User: The target is the endoribonuclease GhoS from Gammaproteobacteria.

Target sequence: MSSGEIARYVVTVKVHEDSLTELNEINNHLTRGGFLLTMTDGDGDGNLHELGTHTYGLVSTLSEDEVKALATGLVESATGKEPQVEVTSWENWQKQQQ

Starting nanobody: EVQLLESGGGEVQPGGSLRLSCAASGFISNIVQKSWYRQAPGKQREWVSTIYFLGGTAYAESVKGRFTISRDNAKNTLYLQMSSLRAEDTAVYYCATISLEEDDDGGYLEQYWGQGTLVTVKP

Predicted structure:
């Protein structure tokens, strides 16, 4: 766990056969938990990026494992269903989009 | 107003076992997850294990296969069964609960921490 270091994460969640109502609850729980629907580029003048459905950002001092645990708990509380949760750094996620 | 109270720490020989308990003194609504953390002298607090709302579990790599998190919802109690203990497991162990609280303006995360219980594994 990195203490005092701020990191930018992209979190992707998958829930089996979720509905629009469940997606809304996921969004509500995750955003109340500090997750973001958009991220900025890392250059300080960057554009605002919408991350898309089931994809969320987080700016935090938490470790990757802690981010995964928090997202998992919030989605389970929203849906009553076990999600698949993937966490990657903002930098790695942007590379994958090329 | 709500307090988490750890117990079960103590001294143990290498290879030994301990069971930690964490009881909550009151009601916590909308519990998202419960976790164990530990902090060795001079080190940063580190995550150990989490149990999720539906009962799934996750573990730090350093404790996989040796520690087991569990809960008893009827007793509002969280457990950590530790086995095959090593000197590097010596730490103060904390339980933590995360809830999604509601207020007039929406919701927020609340995190509750215990006071900790000391586990010492003799060299």
């Amino acid at each position: 766990m990195s203490s005092g270091e701020i990191a930018r994460y992209v979190v992707t969640v998958k829930v089996h056969e979720d509905s629009l109502t469940e997606l809304n609850e996921i969004n509500n729980h995750l955003t109340r938990g500090g997750f973001l629907l958009t991220m900025t580029d890392g250059d300080g003048d960057g554009n605002l990026h919408e991350l898309g459905t089931h994809t969320y950002g987080l700016v935090s001092t938490l470790s990757e494992d802690e981010v995964k645990a928090l997202a998992t708990g919030l989605v389970e509380s929203a849906t009553g269903k076990e999600p698949q949760v993937e966490v990657t750094s903002w930098e790695n996620w942007q590379k994958q989009q090329q | 107003e709500v307090q988490l109270l750890e117990s079960g720490g103590g001294e143990v020989q290498p290879g030994g076992s301990l069971r930690l308990s964490c009881a909550a003194s009151g009601f916590i609504s909308n519990i998202v997850q419960k976790s164990w953390y530990r902090q060795a002298p001079g080190k940063q607090r580190e995550w150990v294990s989490t149990i999720y709302f539906l009962g799934g579990t996750a573990y730090a790599e350093s404790v996989k296969g040796r520690f087991t998190i569990s809960r008893d919802n009827a007793k509002n109690t969280l457990y950590l069964q530790m086995s095959s203990l090593r000197a590097e497991d010596t730490a103060v162990y904390y339980c933590a609960t995360i809830s999604l609280e509601e207020d007039d303006d929406g919701g927020y995360l609340e995190q509750y921490w215990g006071q900790g219980t000391l586990v010492t594994v003799k060299p």

All structures here are modelled, and all effects on binding are predicted from them rather than measured.

The first trial is L109N, numbering sequentially along each chain. Binder L109, in CDR3, rests against target G33 and L70. Should this be considered a gain-of-binding variant?

Expert: No, it is predicted to lose binding, so the starting design stays as the parent, the best so far. The variant has no reliable pose. A polar amide probably suits this nonpolar patch less well than leucine.

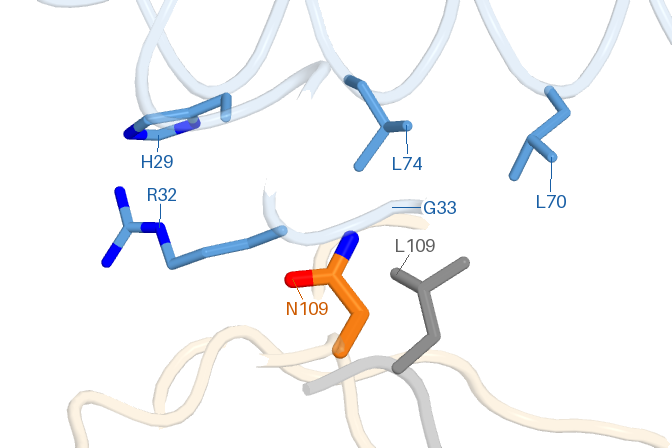
L109N near target H29, R32, G33, L70 and L74, with the old side chain gray, the new one orange and target residues blue. These views use one predicted model apiece and draw its polar contacts as dashes; the text goes by what most predictions agree on, which may be fewer bonds.

User: Binder G107, in CDR3, only grazes target R32. Estimate whether G107A improves, impairs, or maintains binding.

Expert: It is predicted to impair binding greatly, and the placement becomes uncertain. So faint a contact hardly explains that. The loop may need glycine's backbone freedom or small size.

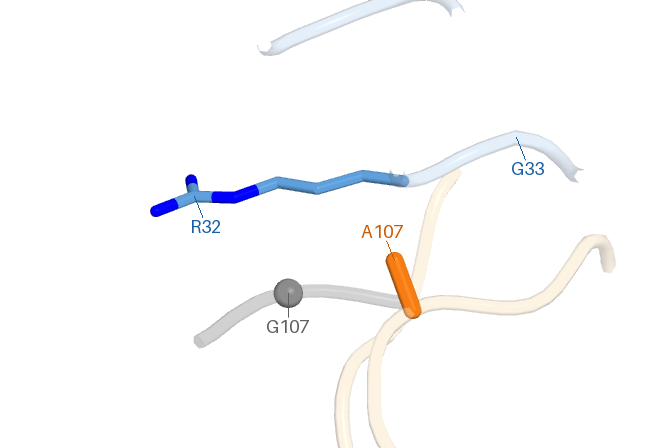
G107A beside target R32 and G33.

User: Binder V32, in CDR1, packs against target G73 and L74, and binder L109 against target G33 and L70. Give a verdict on V32A with L109F: tighter, looser, or the same?

Expert: Much looser, by prediction, with no dependable pose. Alanine may leave a gap while phenylalanine crowds its neighbours, but their effects cannot be separated.

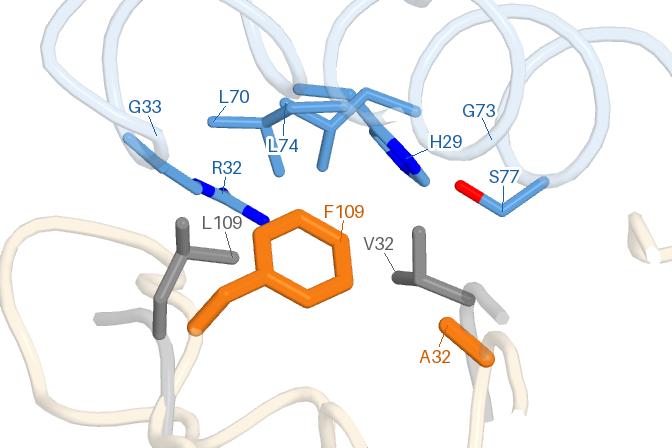
V32A and L109F laid onto the parent's pose, with target H29, R32, G33, L70, G73 and L74.

User: Binder F53, in CDR2, has a backbone hydrogen bond to target E76, while binder V32 meets target G73 and L74. How would you characterise the impact of V32Y with F53N on the bound state?

Expert: It is predicted to be strongly destabilised, and the new contacts are uncertain. Tyrosine could be too bulky so close to the target helix, though F53N may contribute too.

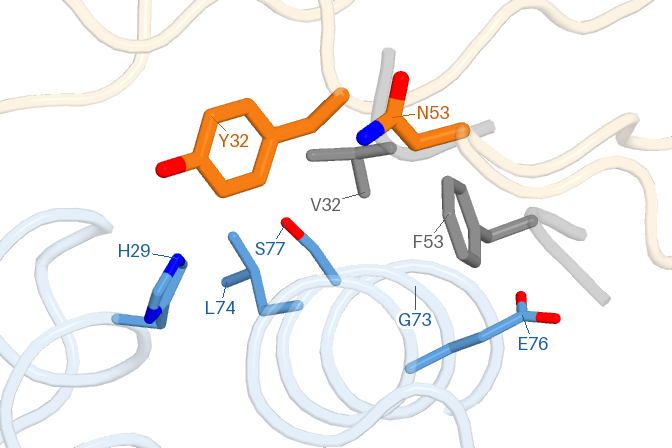
V32Y and F53N near target H29, G73, L74, E76 and S77.

User: V32N alone replaces the valine facing target G73 and L74. Pick the word for its binding: stronger or weaker?

Expert: Far weaker in the prediction, with no trustworthy placement. Asparagine is close to valine in size, which suggests that nonpolar character or branched shape matters here.

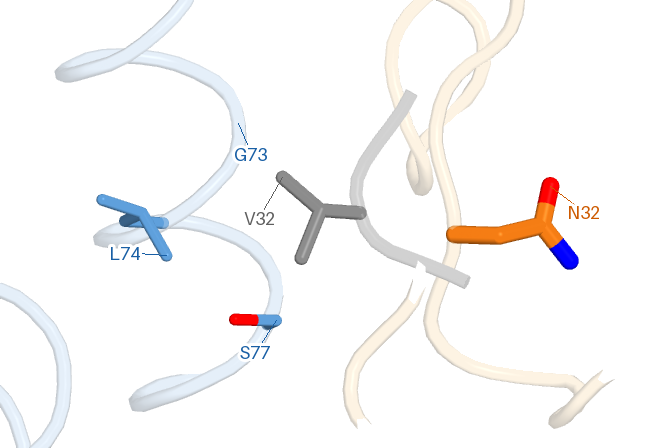
V32N overlaid on the parent's pose, beside target G73, L74 and S77.

User: In CDR3, binder L100 lies against target H29 and R32, and binder G107 brushes that same arginine. Tell me plainly whether L100H with G107D helps or harms binding.

Expert: It harms predicted binding. No reliable pose shows whether the aspartate reaches target R32. Losing glycine is a plausible cause, given G107A, but the histidine's role is unresolved.

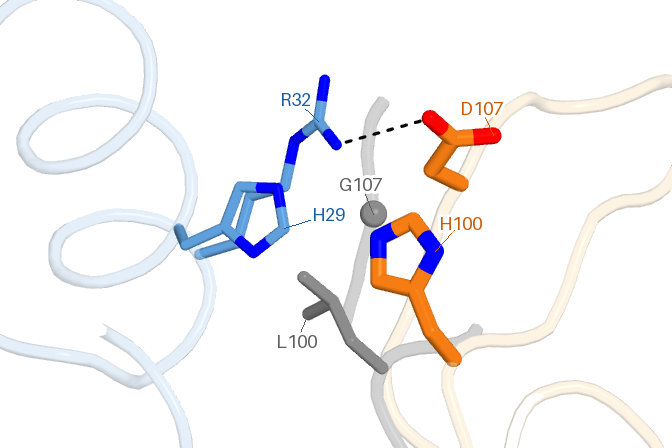
L100H and G107D beside target H29 and R32.

User: Binder Y108, in CDR3, lightly touches target R32, and binder L100 contacts target H29 and R32. Is L100N with Y108V a gain-of-binding variant?

Expert: No, predicted binding is about neutral, and the parent stays. Binder N100 hydrogen-bonds to target H29, while V108 makes no lasting contact. Binder framework residue Q44 gains a hydrogen bond to the backbone of target G4, and binder E102 loses its salt bridge to target R32. These gains and losses may cancel.

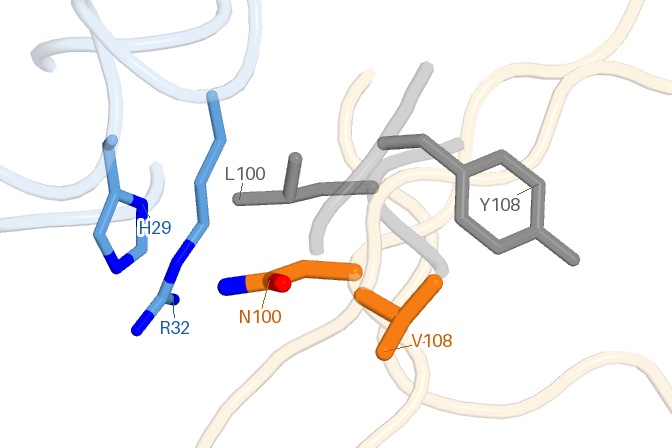
L100N and Y108V beside target H29 and R32.

User: Binder Y52, in CDR2, lies across target A69, T72, G73 and E76. Would Y52H improve, impair, or maintain binding?

Expert: It is expected to impair binding severely. The pose is uncertain, but histidine's smaller, more polar ring probably covers this stretch of helix less well.

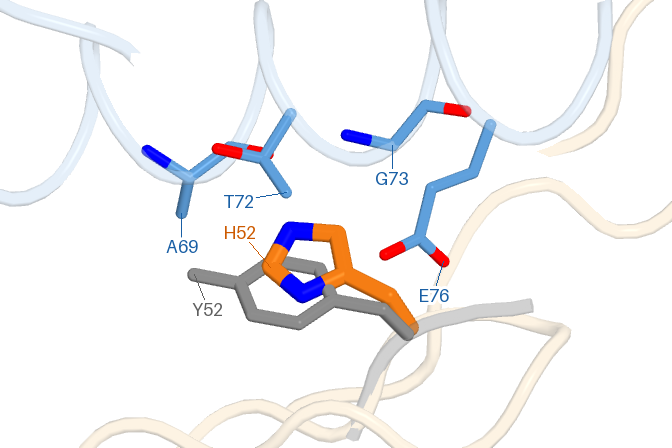
Y52H laid onto the parent's pose, with target A69, T72, G73 and E76.

User: Y52H with L100E replaces both that binder tyrosine and the leucine against target H29 and R32. Tighter, looser, or the same?

Expert: Much looser, as computed, with no credible placement. Y52H alone already gives a large loss, so this says little about glutamate except that it does not rescue the variant.

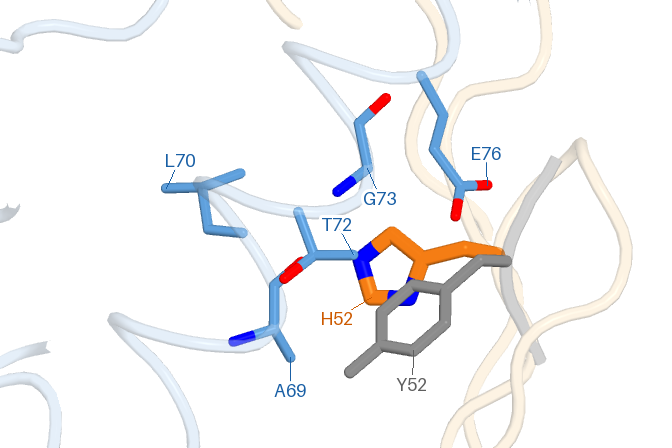
Y52H from this variant on the parent's pose, with target A69, L70, T72, G73 and E76.

User: Binder G107 skims target R32, and binder L109 sits against target G33 and L70. How does G107Q with L109Y affect the bound state?

Expert: The modelled bound state is greatly destabilised, and no clear pose emerges. Glutamine may restrict the loop, and tyrosine may be too large for the leucine's place. Either change could account for the loss.

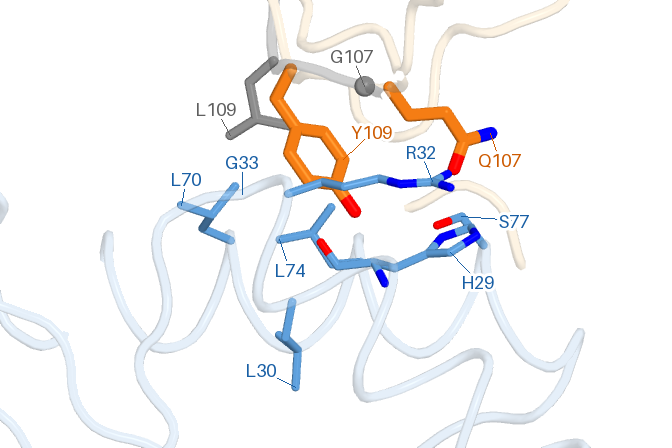
G107Q and L109Y laid onto the parent's pose, with target H29, R32, G33, L70 and L74.

User: Binder L54, in CDR2, packs against target E76 and G80 and has a backbone hydrogen bond to that glutamate. Binder Y52 covers the adjoining helix. Is binding stronger or weaker with Y52A and L54H?

Expert: Far weaker, by prediction, with the contacts unclear. Removing the tyrosine ring probably costs a broad packing surface, although L54H may share the blame.

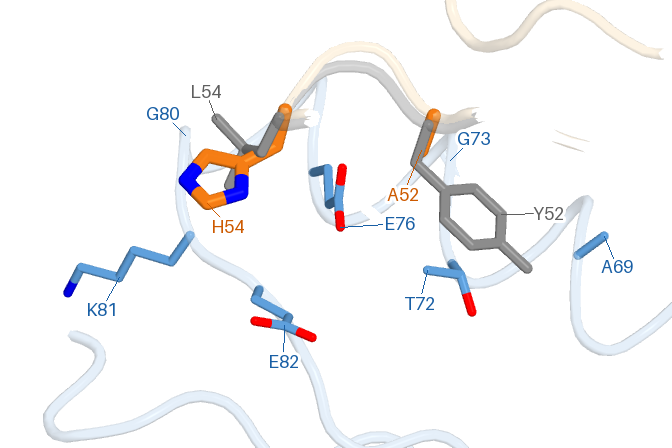
Y52A and L54H overlaid on the parent's pose, with target A69, T72, G73, E76, G80 and K81.

User: G107N alone puts an amide where the binder's glycine grazes target R32. Plainly, does it help or harm?

Expert: It does great harm to predicted binding, and the placement is unreliable. Asparagine can often adopt backbone shapes typical of glycine, so its failure alongside alanine suggests that this loop has little tolerance for a side chain here.

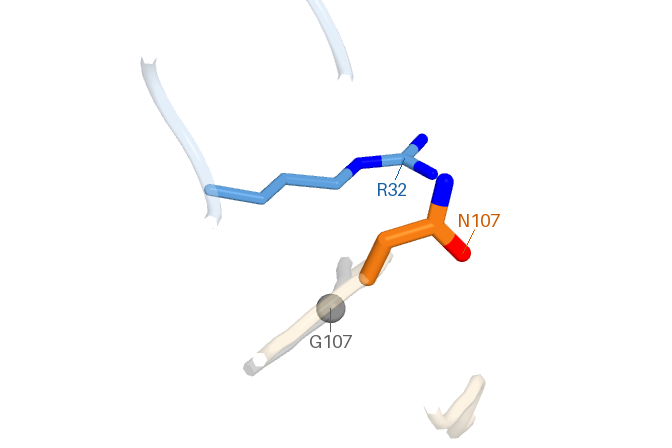
G107N laid onto the parent's pose, beside target R32.

User: Y52M puts a flexible side chain in place of the ring spanning target A69, T72, G73 and E76. Does it count as a gain-of-binding variant?

Expert: No, a large loss of binding is predicted, without a settled pose. Since nonpolar methionine and aromatic histidine both fall short, the helix probably favors the broad, flat face that tyrosine offers.

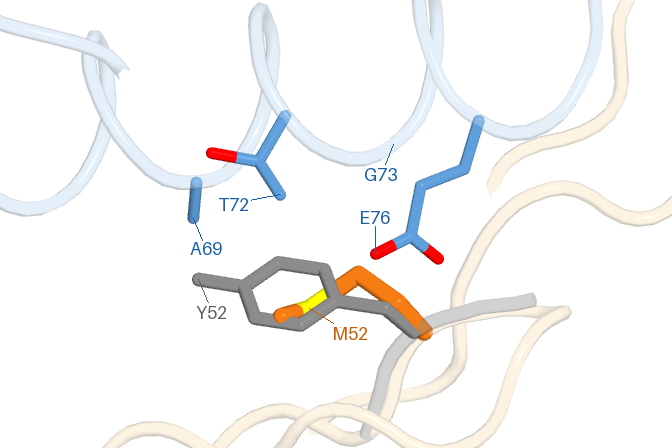
Y52M overlaid on the parent's pose, with target A69, T72, G73 and E76.

User: Binder F53 hydrogen-bonds to target E76 through its own backbone. Estimate whether F53R improves, impairs, or maintains binding.

Expert: It is predicted to improve binding greatly, and F53R is carried forward in the new parent. Binder R53 keeps the backbone hydrogen bond to target E76, while binder E102 loses its salt bridge to target R32. Those contacts do not explain the gain. A positive charge near the target glutamate may be favorable, though no salt bridge appears between them.

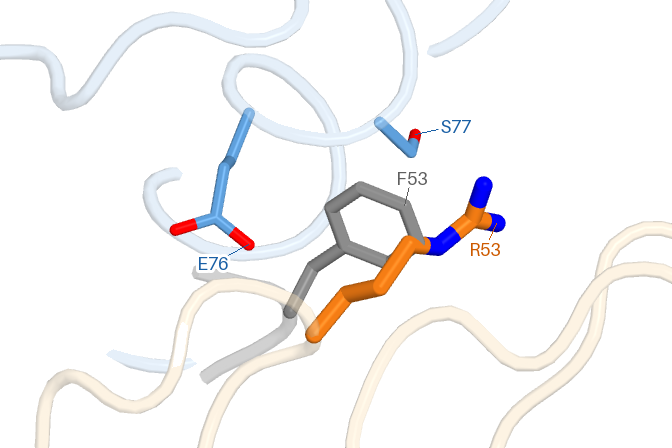
F53R beside target E76 and S77.

User: In this parent, binder G107 still makes only faint contact with target R32. What is the verdict on G107N now: tighter, looser, or the same?

Expert: Much looser, as computed. This time binder N107 is seen resting against target R32, but closer contact does not make a better design. The likely cost is strain or crowding in the loop, which would fit the loss on both parents.

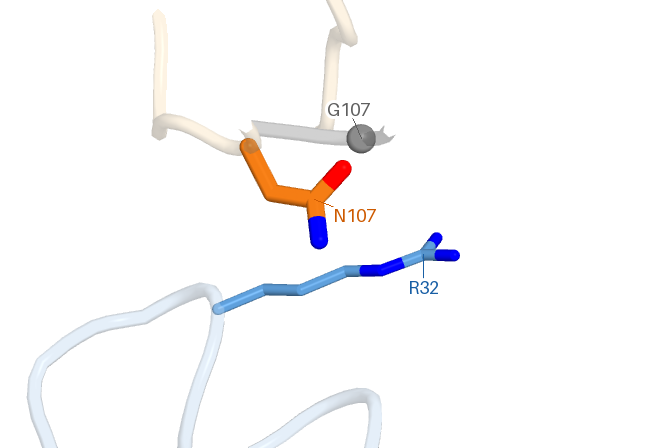
G107N beside target R32.

User: Binder Q33, in CDR1, just reaches target A69, L70 and G73. How would you characterise the impact of Q33Y on the bound state?

Expert: It is predicted to be destabilised. Binder Y33 packs against target A69 and L70. Binder N30 gains a hydrogen bond to target S77, and binder V32 and R53 gain packing with target L70 and S77, respectively. However, binder Y52 loses its contact with target G73 and the hydrogen bond it makes in the parent to the backbone of target A69, and binder W47 comes away from target E66. The added ring seems to win contacts at the expense of more valuable ones.

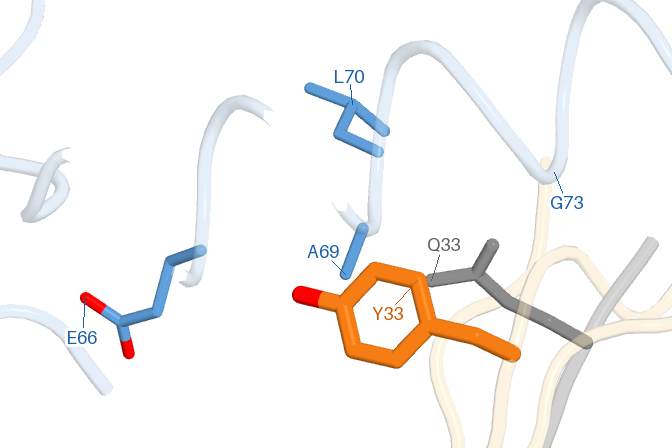
Q33Y near target E66, A69, L70 and G73.

User: Binder R53 has its backbone hydrogen bond to target E76, and binder E102, in CDR3, now has no persistent target contact. Pick the word for R53S with E102D: stronger or weaker?

Expert: Far weaker in the prediction. Binder S53 only brushes target E76, D102 makes no lasting contact, and binder Y52 gains packing against target E76. Losing the arginine and its backbone bond is the likelier cause, given F53R, but this trial does not isolate it.

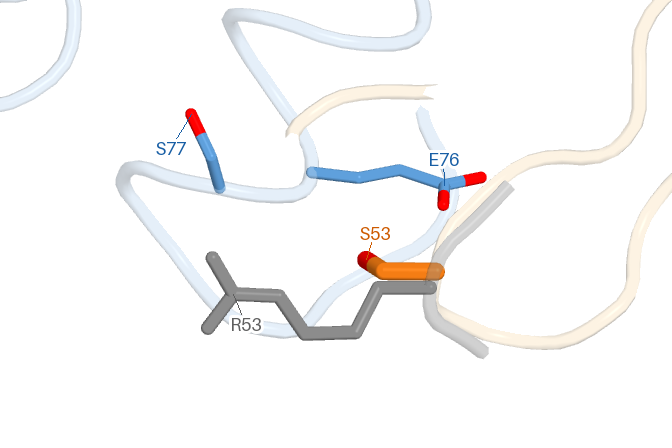
R53S beside target E76 and S77.

User: In the parent, binder L54 lies against target E76 and K81 and bonds to that glutamate through its backbone. Tell me plainly whether L54Y helps or harms.

Expert: It harms predicted binding severely. The binder shifts, Y54 finds no stable contact with the target, and binder R53 also loses its backbone hydrogen bond to target E76. The larger ring probably cannot fit where leucine does, so the loop lets go of the glutamate.

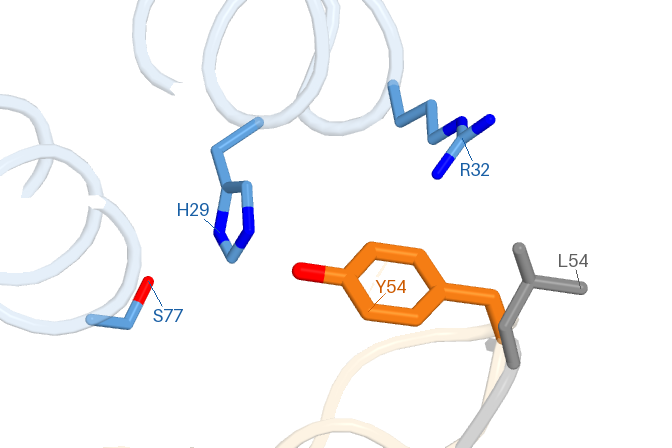
L54Y with the parent laid onto the new pose, showing target H29, R32 and S77.

User: Binder Q33 lightly touches target A69, L70 and G73, and binder L100 contacts target H29, R32 and L74. Should Q33L with L100M be considered a gain-of-binding variant?

Expert: Yes, it is predicted to gain binding, and both changes are kept. Binder L33 grazes the same residues as the glutamine. Binder M100 packs against target H29 and R32 but not L74, and binder Y52 loses its hydrogen bond to the backbone of target A69. The contacts offer no clear explanation. Leucine may suit the nonpolar helix face, or methionine may settle more easily, but neither can be credited alone.

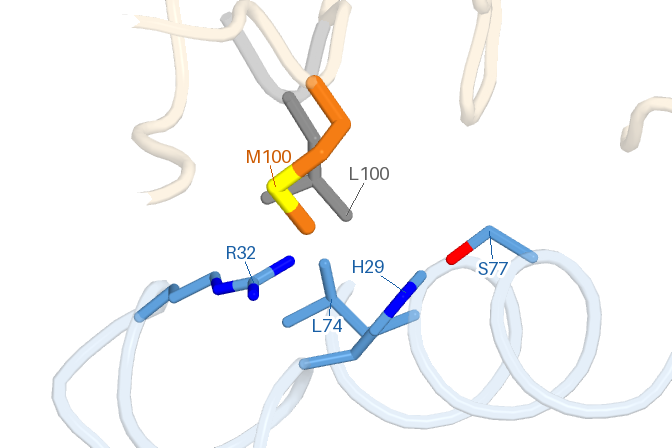
L100M near target H29, R32, L74 and S77.

User: Which design is best overall, and what does this target want from a binder?

Expert: The best carries Q33L, F53R and L100M. It is predicted to bind far better than the start, with a confidently modelled interface.

Final nanobody: EVQLLESGGGEVQPGGSLRLSCAASGFISNIVLKSWYRQAPGKQREWVSTIYRLGGTAYAESVKGRFTISRDNAKNTLYLQMSSLRAEDTAVYYCATISMEEDDDGGYLEQYWGQGTLVTVKP

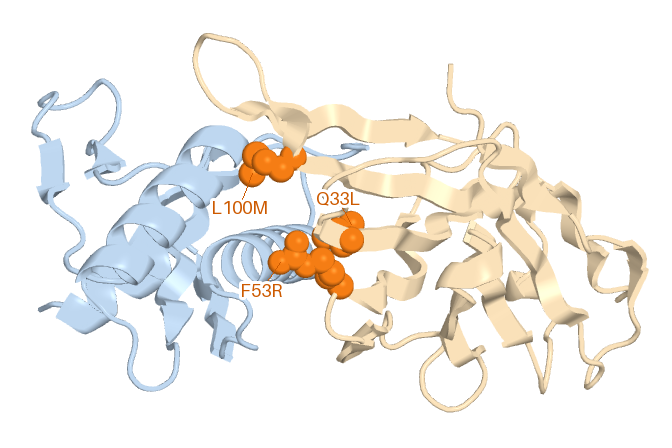
The whole final complex, with the target pale blue, the binder pale orange and side chains that differ from the start as orange spheres.

The predictions favor close, mostly nonpolar packing along the target helix that runs through A69 to E76. Binder Y52 supplies a broad ring over target A69, T72 and G73, with binder T50 also meeting A69. Binder V32 provides a compact nonpolar side chain at target G73 and L74, and binder L109 an aliphatic one at target G33 and L74. Binder L54 packs against target E76 and K81 while its backbone bonds to the glutamate. Next to it, arginine is favored at position 53, perhaps for its charge, although it is not among the main contacts of the final model.

In CDR3, glycine is favored at 107 despite its slight contact. Position 100, facing target H29 and R32, appears more tolerant, with methionine doing best when paired with binder L33. The framework contributes too, though these positions are untested: binder Y37 hydrogen-bonds to target E66, W47 lies against target D65 and E66, and Q44 bonds to the backbone of target S3.

The predictions argue against asparagine at binder positions 32 and 109, tyrosine at 33 and 54, and giving up either the Y52 ring or G107. Extra contacts appear to be a poor trade when they disturb how CDR2 sits on the target helix.